A tyrosine on one of the target's loops is the landmark of this site, with several residues of the starting binder gathered around it. The target is a DUF192 domain-containing protein from a Chloroflexota bacterium, possibly a single domain of it, and the binder is an 84-residue minibinder.

Target sequence: MLGSCSDGDSTATGSSPGAGTGTPGATLSTSVVTFRSGAGQPVALNVEVADTAEKRARGLMLRTSLAEDDGMLFVFEGESKAGFYMKDTLIPLSIAFIDANGTIVDIQDMQPQTTDVHYSEKPYRYAVEANQGWYGKKGIVVGDKVEVPIDSQ

Starting binder: EDPIPGFRKFPVFDSDSPVDVAEDAILAAKAGLISAERLRELRRRVRARLAELRRRGDPRYPRSVRVLRRRGLGERMEEVLARQ

Computed backbone of the complex, before any changes:
């Protein structure tokens, strides 16, 4: 009897997690926001995601620097008209307000350590902060589309 | 509208999202920025908004309930109220 030489071991169940110490493996929530200008190639911004009230309230406070292509994405469950200010925020920022359809509805520059409140021209679902001047350098303007990473759950 | 001290982004108590209102209310109450009575008012508004979404068949209802449960916002709100 010519034996079955097949080793069924290729179906061995592999455990996806290693033998960890039980510490949660969660890292800071990060993602990529992609801006689509009419003039050119898509532009990526690497973002920390502020999708809870605590994260949104803290924002980029007390940061002394932000890498050129890094930023923060603020995510709201519904429409927001809330304002942003730069108290305890040490670096110059620009903010893009983005509606539920992924359209930029307003872009503003914000001076560090000021209490002027910056309100979007229109209601928004997302806000994206970047180093001041970043939108201008990349040719990103009001009306451009943004691919916002959406929570699948 | 005046900034709320200690918040970079103002709480969204007038949001149409019961999740956003619940989260901001909990945070503001824990920070001592609103009273227990104000938190109870916001809880009633969250519950009323959920009932409205359910009645209308709005797809935001099942999503809002799932997020509220996953983040334990009901329990967290009750914990803050229990402390005063």
């Amino acid at each position: 009897m010519l034996g079955s030489c097949s080793d069924g071991d290729s179906t061995a169940t592999g455990s996806s997690p290693g033998a960890g110490t039980g510490t949660p493996g969660a890292t800071l929530s990060t993602s990529v926001v992609t801006f689509r200008s009419g003039a050119g190639q898509p532009v990526a911004l690497n973002v920390e995601v502020a999708d809870t009230a605590e994260k949104r309230a803290r924002g980029l406070m007390l940061r002394t620097s932000l890498a050129e292509d890094d930023g923060m994405l603020f995510v709201f469950e519904g429409e927001s008209k809330a304002g942003f200010y730069m108290k305890d925020t040490l670096i110059p920022l620009s903010i893009a307000f983005i509606d539920a359809n992924g359209t930029i509805v307003d872009i503003q520059d914000m001076q560090p350590q000021t209490t002027d409140v910056h309100y979007s021209e229109k209601p928004y679902r997302y806000a994206v902060e970047a180093n001041q001047g970043w939108y201008g350098k990349k040719g990103i303007v009001v009306g451009d589309k943004v691919e916002v990473p959406i929570d699948s759950q | 509208e005046d900034p709320i001290p200690g918040f970079r982004k103002f709480p969204v108590f007038d949001s149409d999202s019961p999740v956003d209102v619940a989260e901001d209310a909990i945070l503001a109450a824990k920070a001592g920025l609103i009273s227990a009575e104000r938190l109870r008012e916001l809880r009633r508004r969250v519950r009323a908004r959920l009932a409205e979404l359910r009645r209308r068949g709005d797809p935001r209802y099942p999503r809002s309930v799932r997020v509220l449960r996953r983040r334990g916002l009901g329990e967290r709100m009750e914990e803050v109220l229990a402390r005063q």

The tyrosine is target Y85, and the binder's N-terminal loop runs past it. The binder's first helix lies against target A53, R56, F76 and E77, while its third helix reaches target D51. Each round makes one mutation in the template, the best design so far. All structures and binding outcomes here come from prediction, and none has been measured.

## Round 1: I4F

Variant I4F is predicted to be affinity-enhancing. In the binder's N-terminal loop, isoleucine only grazes target Y85, and phenylalanine does no more. The new contacts belong to binder D2, which now leans on and hydrogen-bonds to Y85 and forms a salt bridge with target K87. The ring may help indirectly, by changing how the loop lies. I4F enters the template.

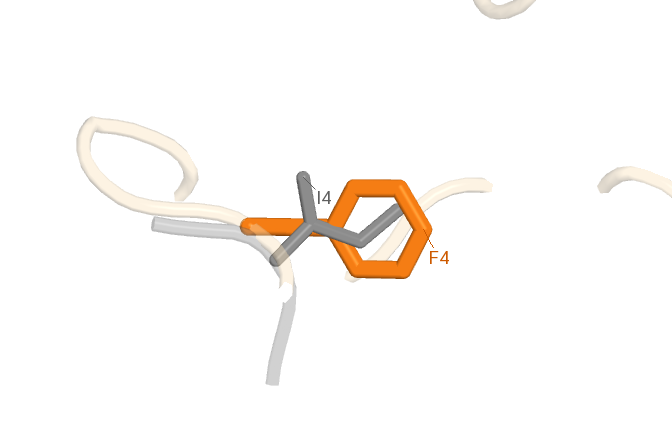
I4F, with no target residue near enough to draw; close-ups show the old side chain in gray, the new one in orange and target residues in blue. Here and below, any dashes link polar atoms that lie close in one sampled model; the text goes by what most predictions agree on, which may be fewer bonds.

## Round 2: L27Y

Introduce L27Y and what you get is essentially no shift in predicted binding. This first-helix leucine rests on target A53 and E54, and tyrosine extends that contact to A57. Meanwhile, target R56 trades its salt bridges with binder D20 and E23 for one with D24. The extra bulk seems to be tolerated without net benefit, and the template keeps leucine.

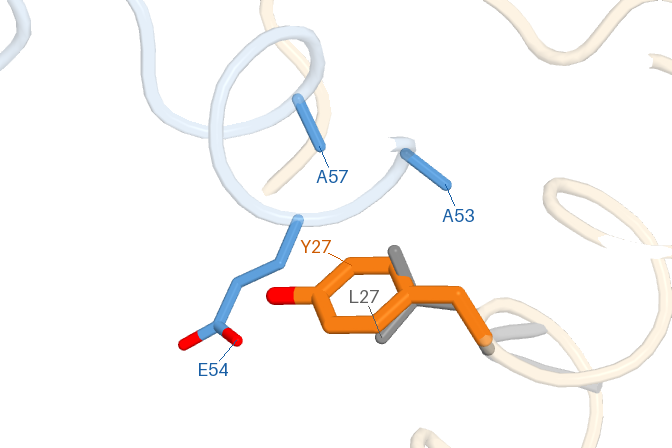
L27Y beside target A53, E54 and A57.

## Round 3: K9Y

Owing to K9Y, the modelled complex strengthens. The binder's loop lysine lies against target R56, F76, A82 and F84, putting its positive charge close to the arginine's. Tyrosine sits against R56, A57 and F84, and R56 pairs with binder D24 in place of E23. A neutral ring probably suits this partly aromatic patch because it offers packing without repulsion. K9Y is carried forward.

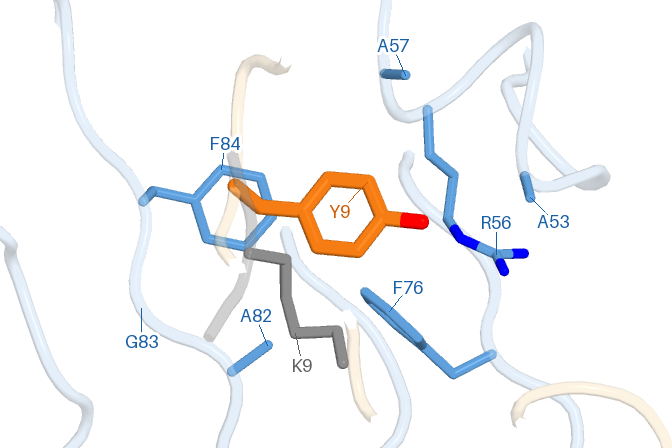
K9Y among target A53, R56, A57, F76, A82, G83 and F84.

## Round 4: F7V

Variant F7V is computed to be affinity-lowering. The binder's loop phenylalanine rests on target A57, whereas valine only brushes A57 and Y85. New contacts elsewhere, including a salt bridge from binder K30 to target E54, do not make up the difference. Valine is hydrophobic but likely too short for this spot, so F7 stays.

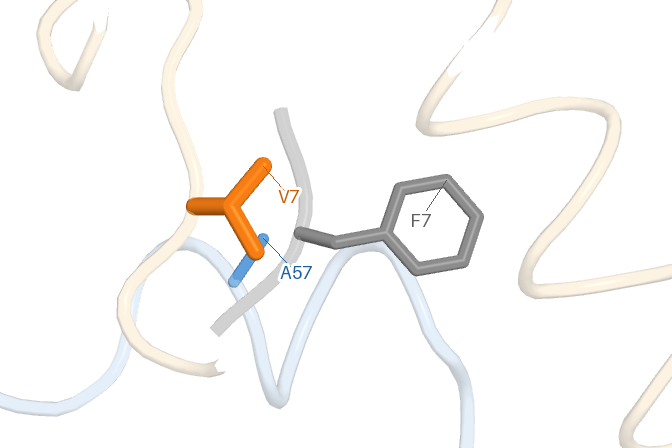
F7V next to target A57.

## Round 5: D20E

Introduce D20E and predicted binding declines sharply. From the binder's first helix, aspartate nestles against target F76 and E77 and hydrogen-bonds to the backbone of E77 and G78. Glutamate keeps the packing and the E77 bond but loses the bond to G78. Since the charge is the same, the likely problem is geometry: an extra methylene moves the carboxylate out of register with the target loop. The template retains D20.

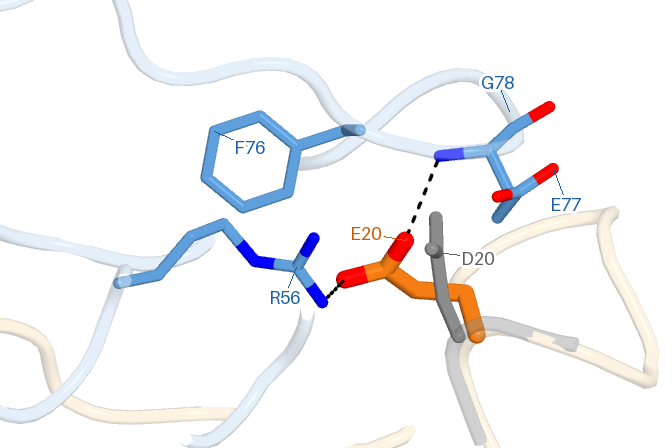
D20E with target R56, F76, E77 and G78.

## Round 6: E23K

Owing to E23K, the predicted complex weakens greatly. This first-helix glutamate lies against target T52 and A53 and hydrogen-bonds to the A53 backbone, at the start of a target helix. With lysine, the binder cannot be placed reliably, so its new contacts are unknown. Helix starts generally favor a negative group, and target R56 is nearby, which may explain the cost of reversing the charge. E23 remains.

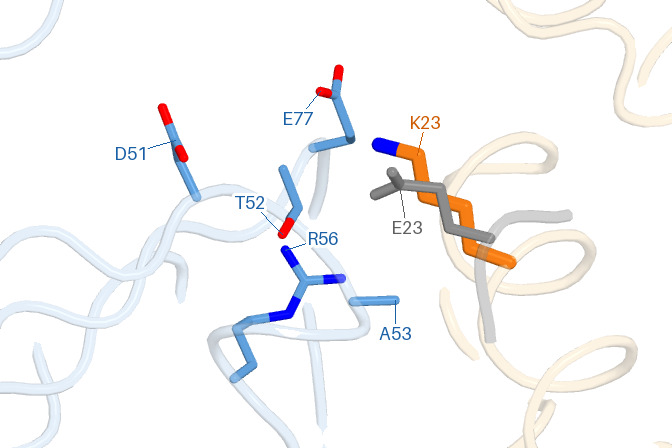
E23K near target D51, T52, A53, R56 and E77.

## Round 7: G6M

Variant G6M is predicted to enhance affinity. Glycine in the binder's loop skims target A57, M61 and D88, and methionine is just as loosely engaged with A57, R58 and M61. Elsewhere, binder V12 gains contact with target F76 and binder L27 with target E54, while binder Y9 leaves target A57. The contacts give no clear explanation, though replacing glycine may steady the loop. G6M joins the template.

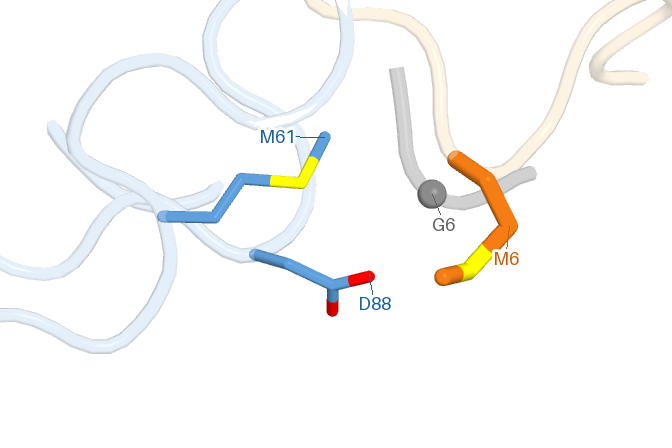
G6M with target M61 and D88.

## Round 8: R8E

Introduce R8E and the result is a steep decline in computed binding. The binder's loop arginine lies against target A57 and M61, hydrogen-bonds to T89 and the Y85 backbone, and forms a salt bridge with E129. Glutamate preserves the main-chain pairing with A57 and Y85 and finds the target's L60 backbone, but it gives up the arginine's polar network and brings a like charge close to E129. Both changes probably hurt, and R8 is kept.

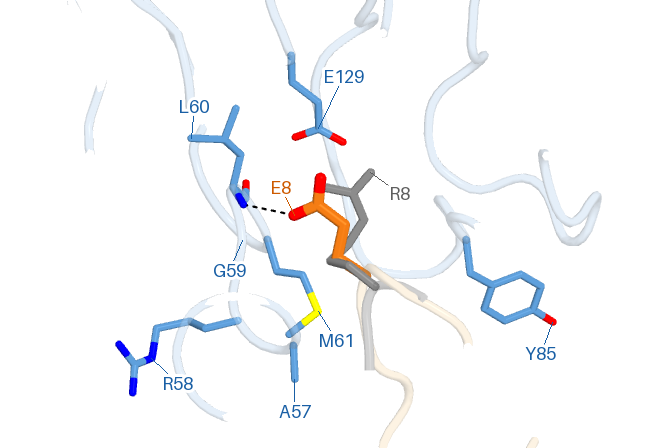
R8E among target A57, R58, G59, L60, M61, Y85 and E129.

## Round 9: R69Y

Owing to R69Y, the modelled complex weakens. Neither arginine nor tyrosine at this position in the binder's third helix makes lasting contact with the target. A salt bridge between binder R63 and target E77 disappears, so the mutation may disturb how the helix sits, but the contacts do not establish a cause. The template is unchanged.

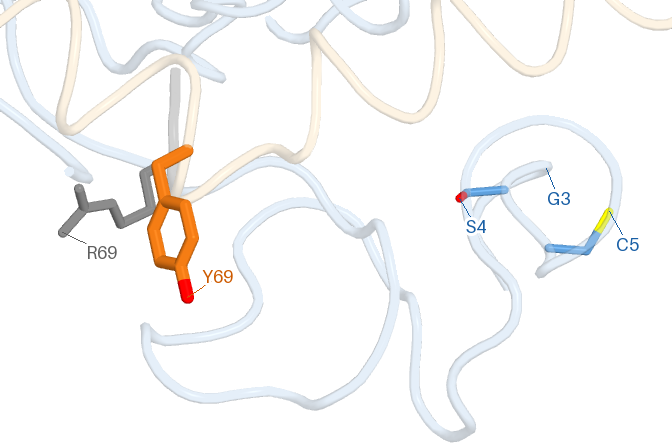
R69Y with target G3, S4 and C5.

## Round 10: R8M

Variant R8M is predicted to be strongly affinity-lowering. Methionine maintains the binder loop's main-chain bonds to target A57 and Y85 and fits against G59, M61, T89 and E129. However, it cannot supply arginine's side-chain hydrogen bonds or its salt bridge to E129. Read alongside R8E, this suggests that avoiding repulsion and filling the space are not enough, and that the charged, hydrogen-bonding tip itself matters. R8 stays again.

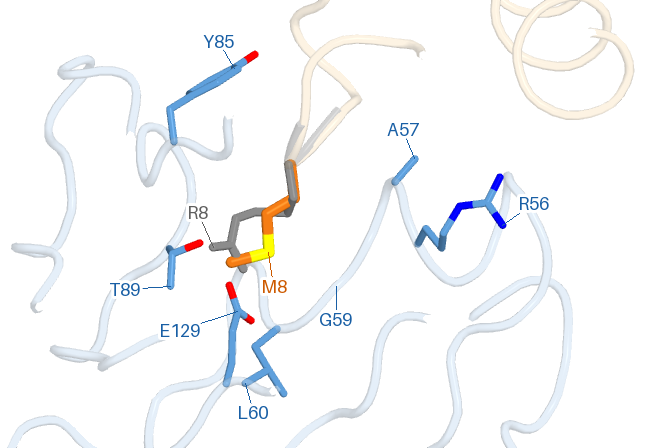
R8M among target R56, A57, G59, L60, Y85, T89 and E129.

## Round 11: P5K

Introduce P5K and what you get is a large drop in predicted binding. Proline in the binder's loop makes only glancing contact with target Y85. Lysine reaches target K87, while binder D2 loses its hold on both Y85 and K87. Proline's rigidity may be what positions this stretch, and setting one lysine against another is unlikely to help. The template keeps P5.

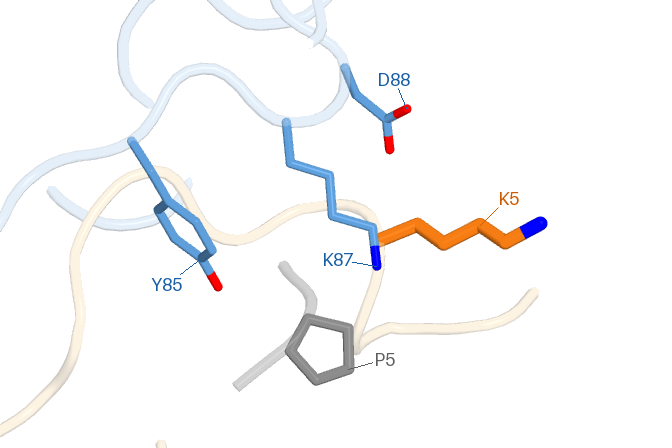
P5K beside target Y85, K87 and D88.

## Round 12: R70I

Owing to R70I, the computed complex becomes much weaker. This third-helix position has no persistent target contact with either side chain. Its neighbor, binder R71, loses a hydrogen bond to the backbone of target D51, and binder E23 comes away from target T52. Isoleucine, which is less suited to helices, may unsettle this part of the binder, though that is an indirect inference. R70 is retained.

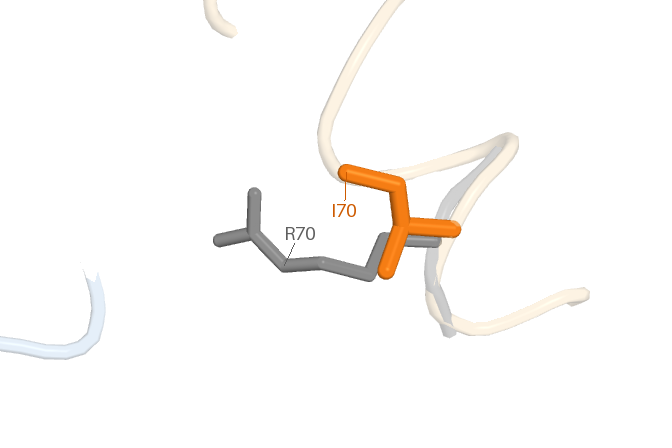
R70I, with the old binder laid onto the new pose and no target residue near enough to draw.

## Round 13: S15L

Variant S15L is predicted to lower affinity. The binder's loop serine sits at the fringe of target G78 and E79, and leucine finds no lasting partner. Binder F10 loses contact with target V117, binder V12 leaves target F76, and binder D16 comes close to the like charge of target E79. A bulky hydrophobe may distort this polar stretch of loop. Serine stays.

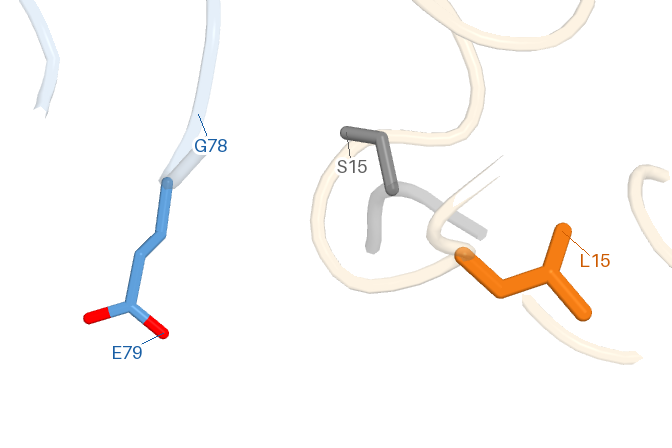
S15L near target G78 and E79.

## Round 14: P3I

Introduce P3I and predicted binding improves. In the current template, this proline near the binder's N-terminus has no steady partner, whereas isoleucine settles against target Y85, K87 and T115. Binder D2 gives up its contacts with Y85 and K87, and binder Y9 gains a backbone hydrogen bond to Y85. A branched hydrophobe plausibly covers the tyrosine ring and the lysine's aliphatic stem better than the aspartate does. P3I goes into the template.

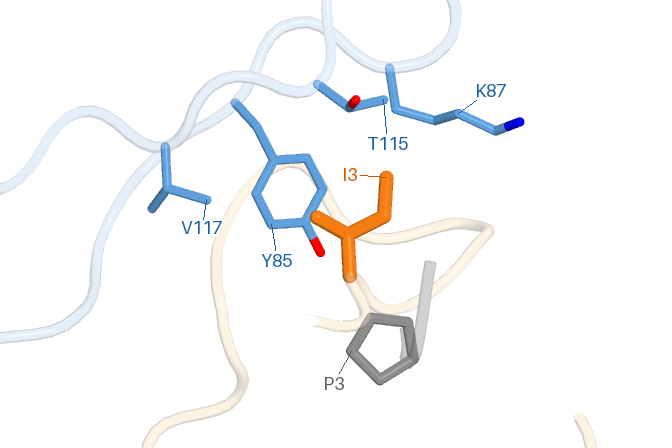
P3I with target Y85, K87, T115 and V117.

## Round 15: D20S

Owing to D20S, the modelled complex weakens considerably. On the binder's first helix, serine keeps the hydrogen bond to the target's E77 backbone but loses the G78 bond and the packing against F76 and E77. The binder shifts, and its I3 leaves target Y85, K87 and T115. Both a longer and a shorter side chain miss G78, suggesting that aspartate has the reach and shape this loop needs. D20 is kept.

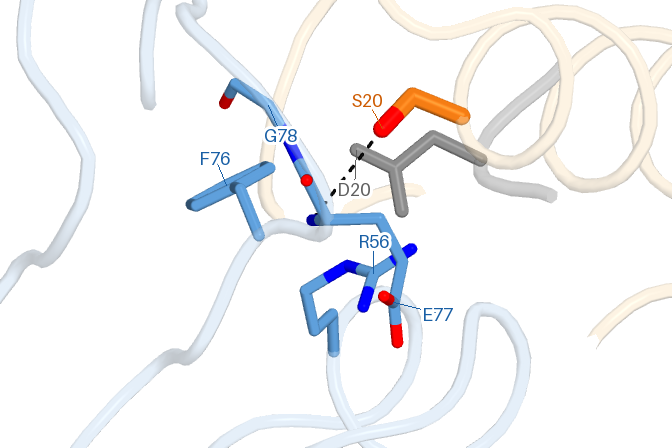
D20S with target R56, F76, E77 and G78.

## Round 16: Y9K

Variant Y9K is computed to be severely affinity-lowering. The binder's loop tyrosine now hydrogen-bonds to target R56, lies against R56, F76 and F84, and makes a backbone bond to Y85. Lysine still contacts the phenylalanines, but it loses those hydrogen bonds and restores the like charge beside R56. Binder I3 also loses its contacts. The reversal supports the reading of round 3, and tyrosine stays.

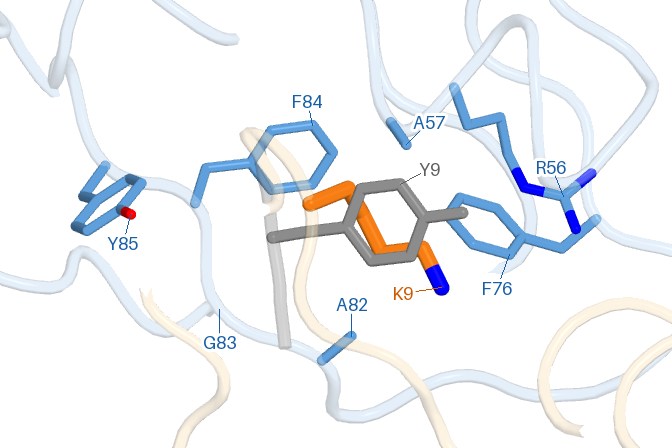
Y9K among target R56, A57, F76, A82, G83, F84 and Y85.

## Round 17: F7D

Introduce F7D and predicted binding falls a long way. Phenylalanine in the binder's loop rests on target A57 and makes a backbone hydrogen bond to Y85, while aspartate merely skims Y85. The binder moves, and its I3 comes off target Y85, K87 and T115. As with valine, a smaller side chain seems unable to hold the A57 contact, and the added charge may make matters worse. F7 remains.

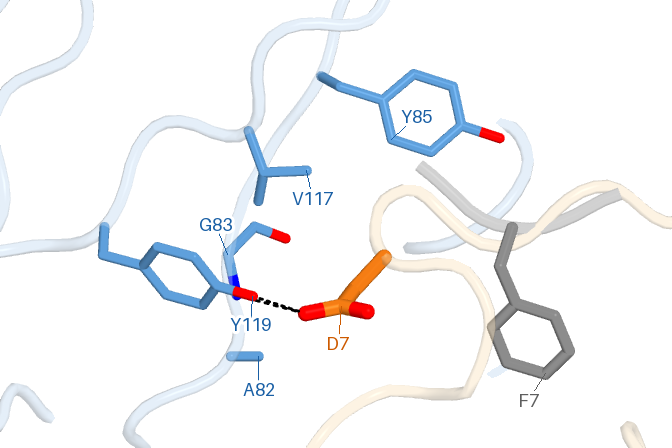
F7D, with the old binder laid onto the new pose, near target A82, G83, Y85, V117 and Y119.

## What the target wants

The best design is the template from round 14, carrying P3I+I4F+G6M+K9Y. It is predicted to bind far better than the starting binder, and its interface is modelled with confidence.

Final binder: EDIFPMFRYFPVFDSDSPVDVAEDAILAAKAGLISAERLRELRRRVRARLAELRRRGDPRYPRSVRVLRRRGLGERMEEVLARQ

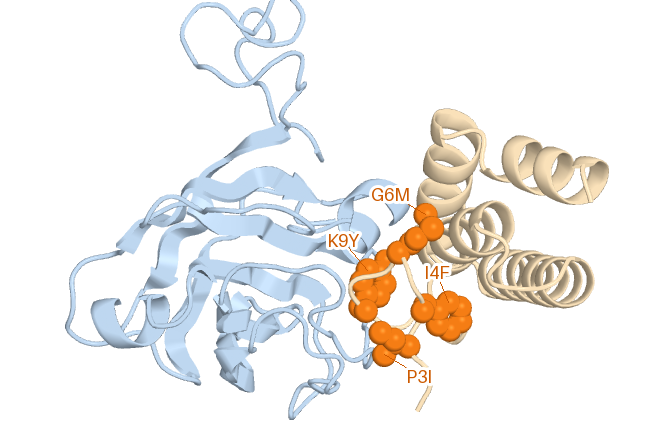
The whole final complex, with the target in pale blue, the binder in pale orange and the side chains that differ from the start as orange spheres.

The predictions favor a binder loop that pairs its backbone with target A57, G83 and Y85, and all the retained mutations fall in that loop. Binder position 8 needs arginine, reaching target T89, E129 and the Y85 backbone. Position 9 favors a neutral aromatic beside target R56, F76 and F84, position 7 a large ring against target A57, and position 3 a branched hydrophobe against target Y85, K87 and T115. Binder F4 and M6 are also favored, although their benefit may be indirect.

On the binder's first helix, the models prefer aspartate at position 20, bonded to the backbone of target E77 and G78, and glutamate at 23, bonded to the backbone of target A53. Position 27 accepts leucine or tyrosine about equally.

The predictions argue against positive charge near target R56, an acidic or hydrophobic substitute for binder R8, a smaller residue at binder position 7, and a change of length at position 20. They also favor keeping binder P5, S15, R69 and R70: these touch the target little or not at all, yet each substitution tried there lowers computed binding.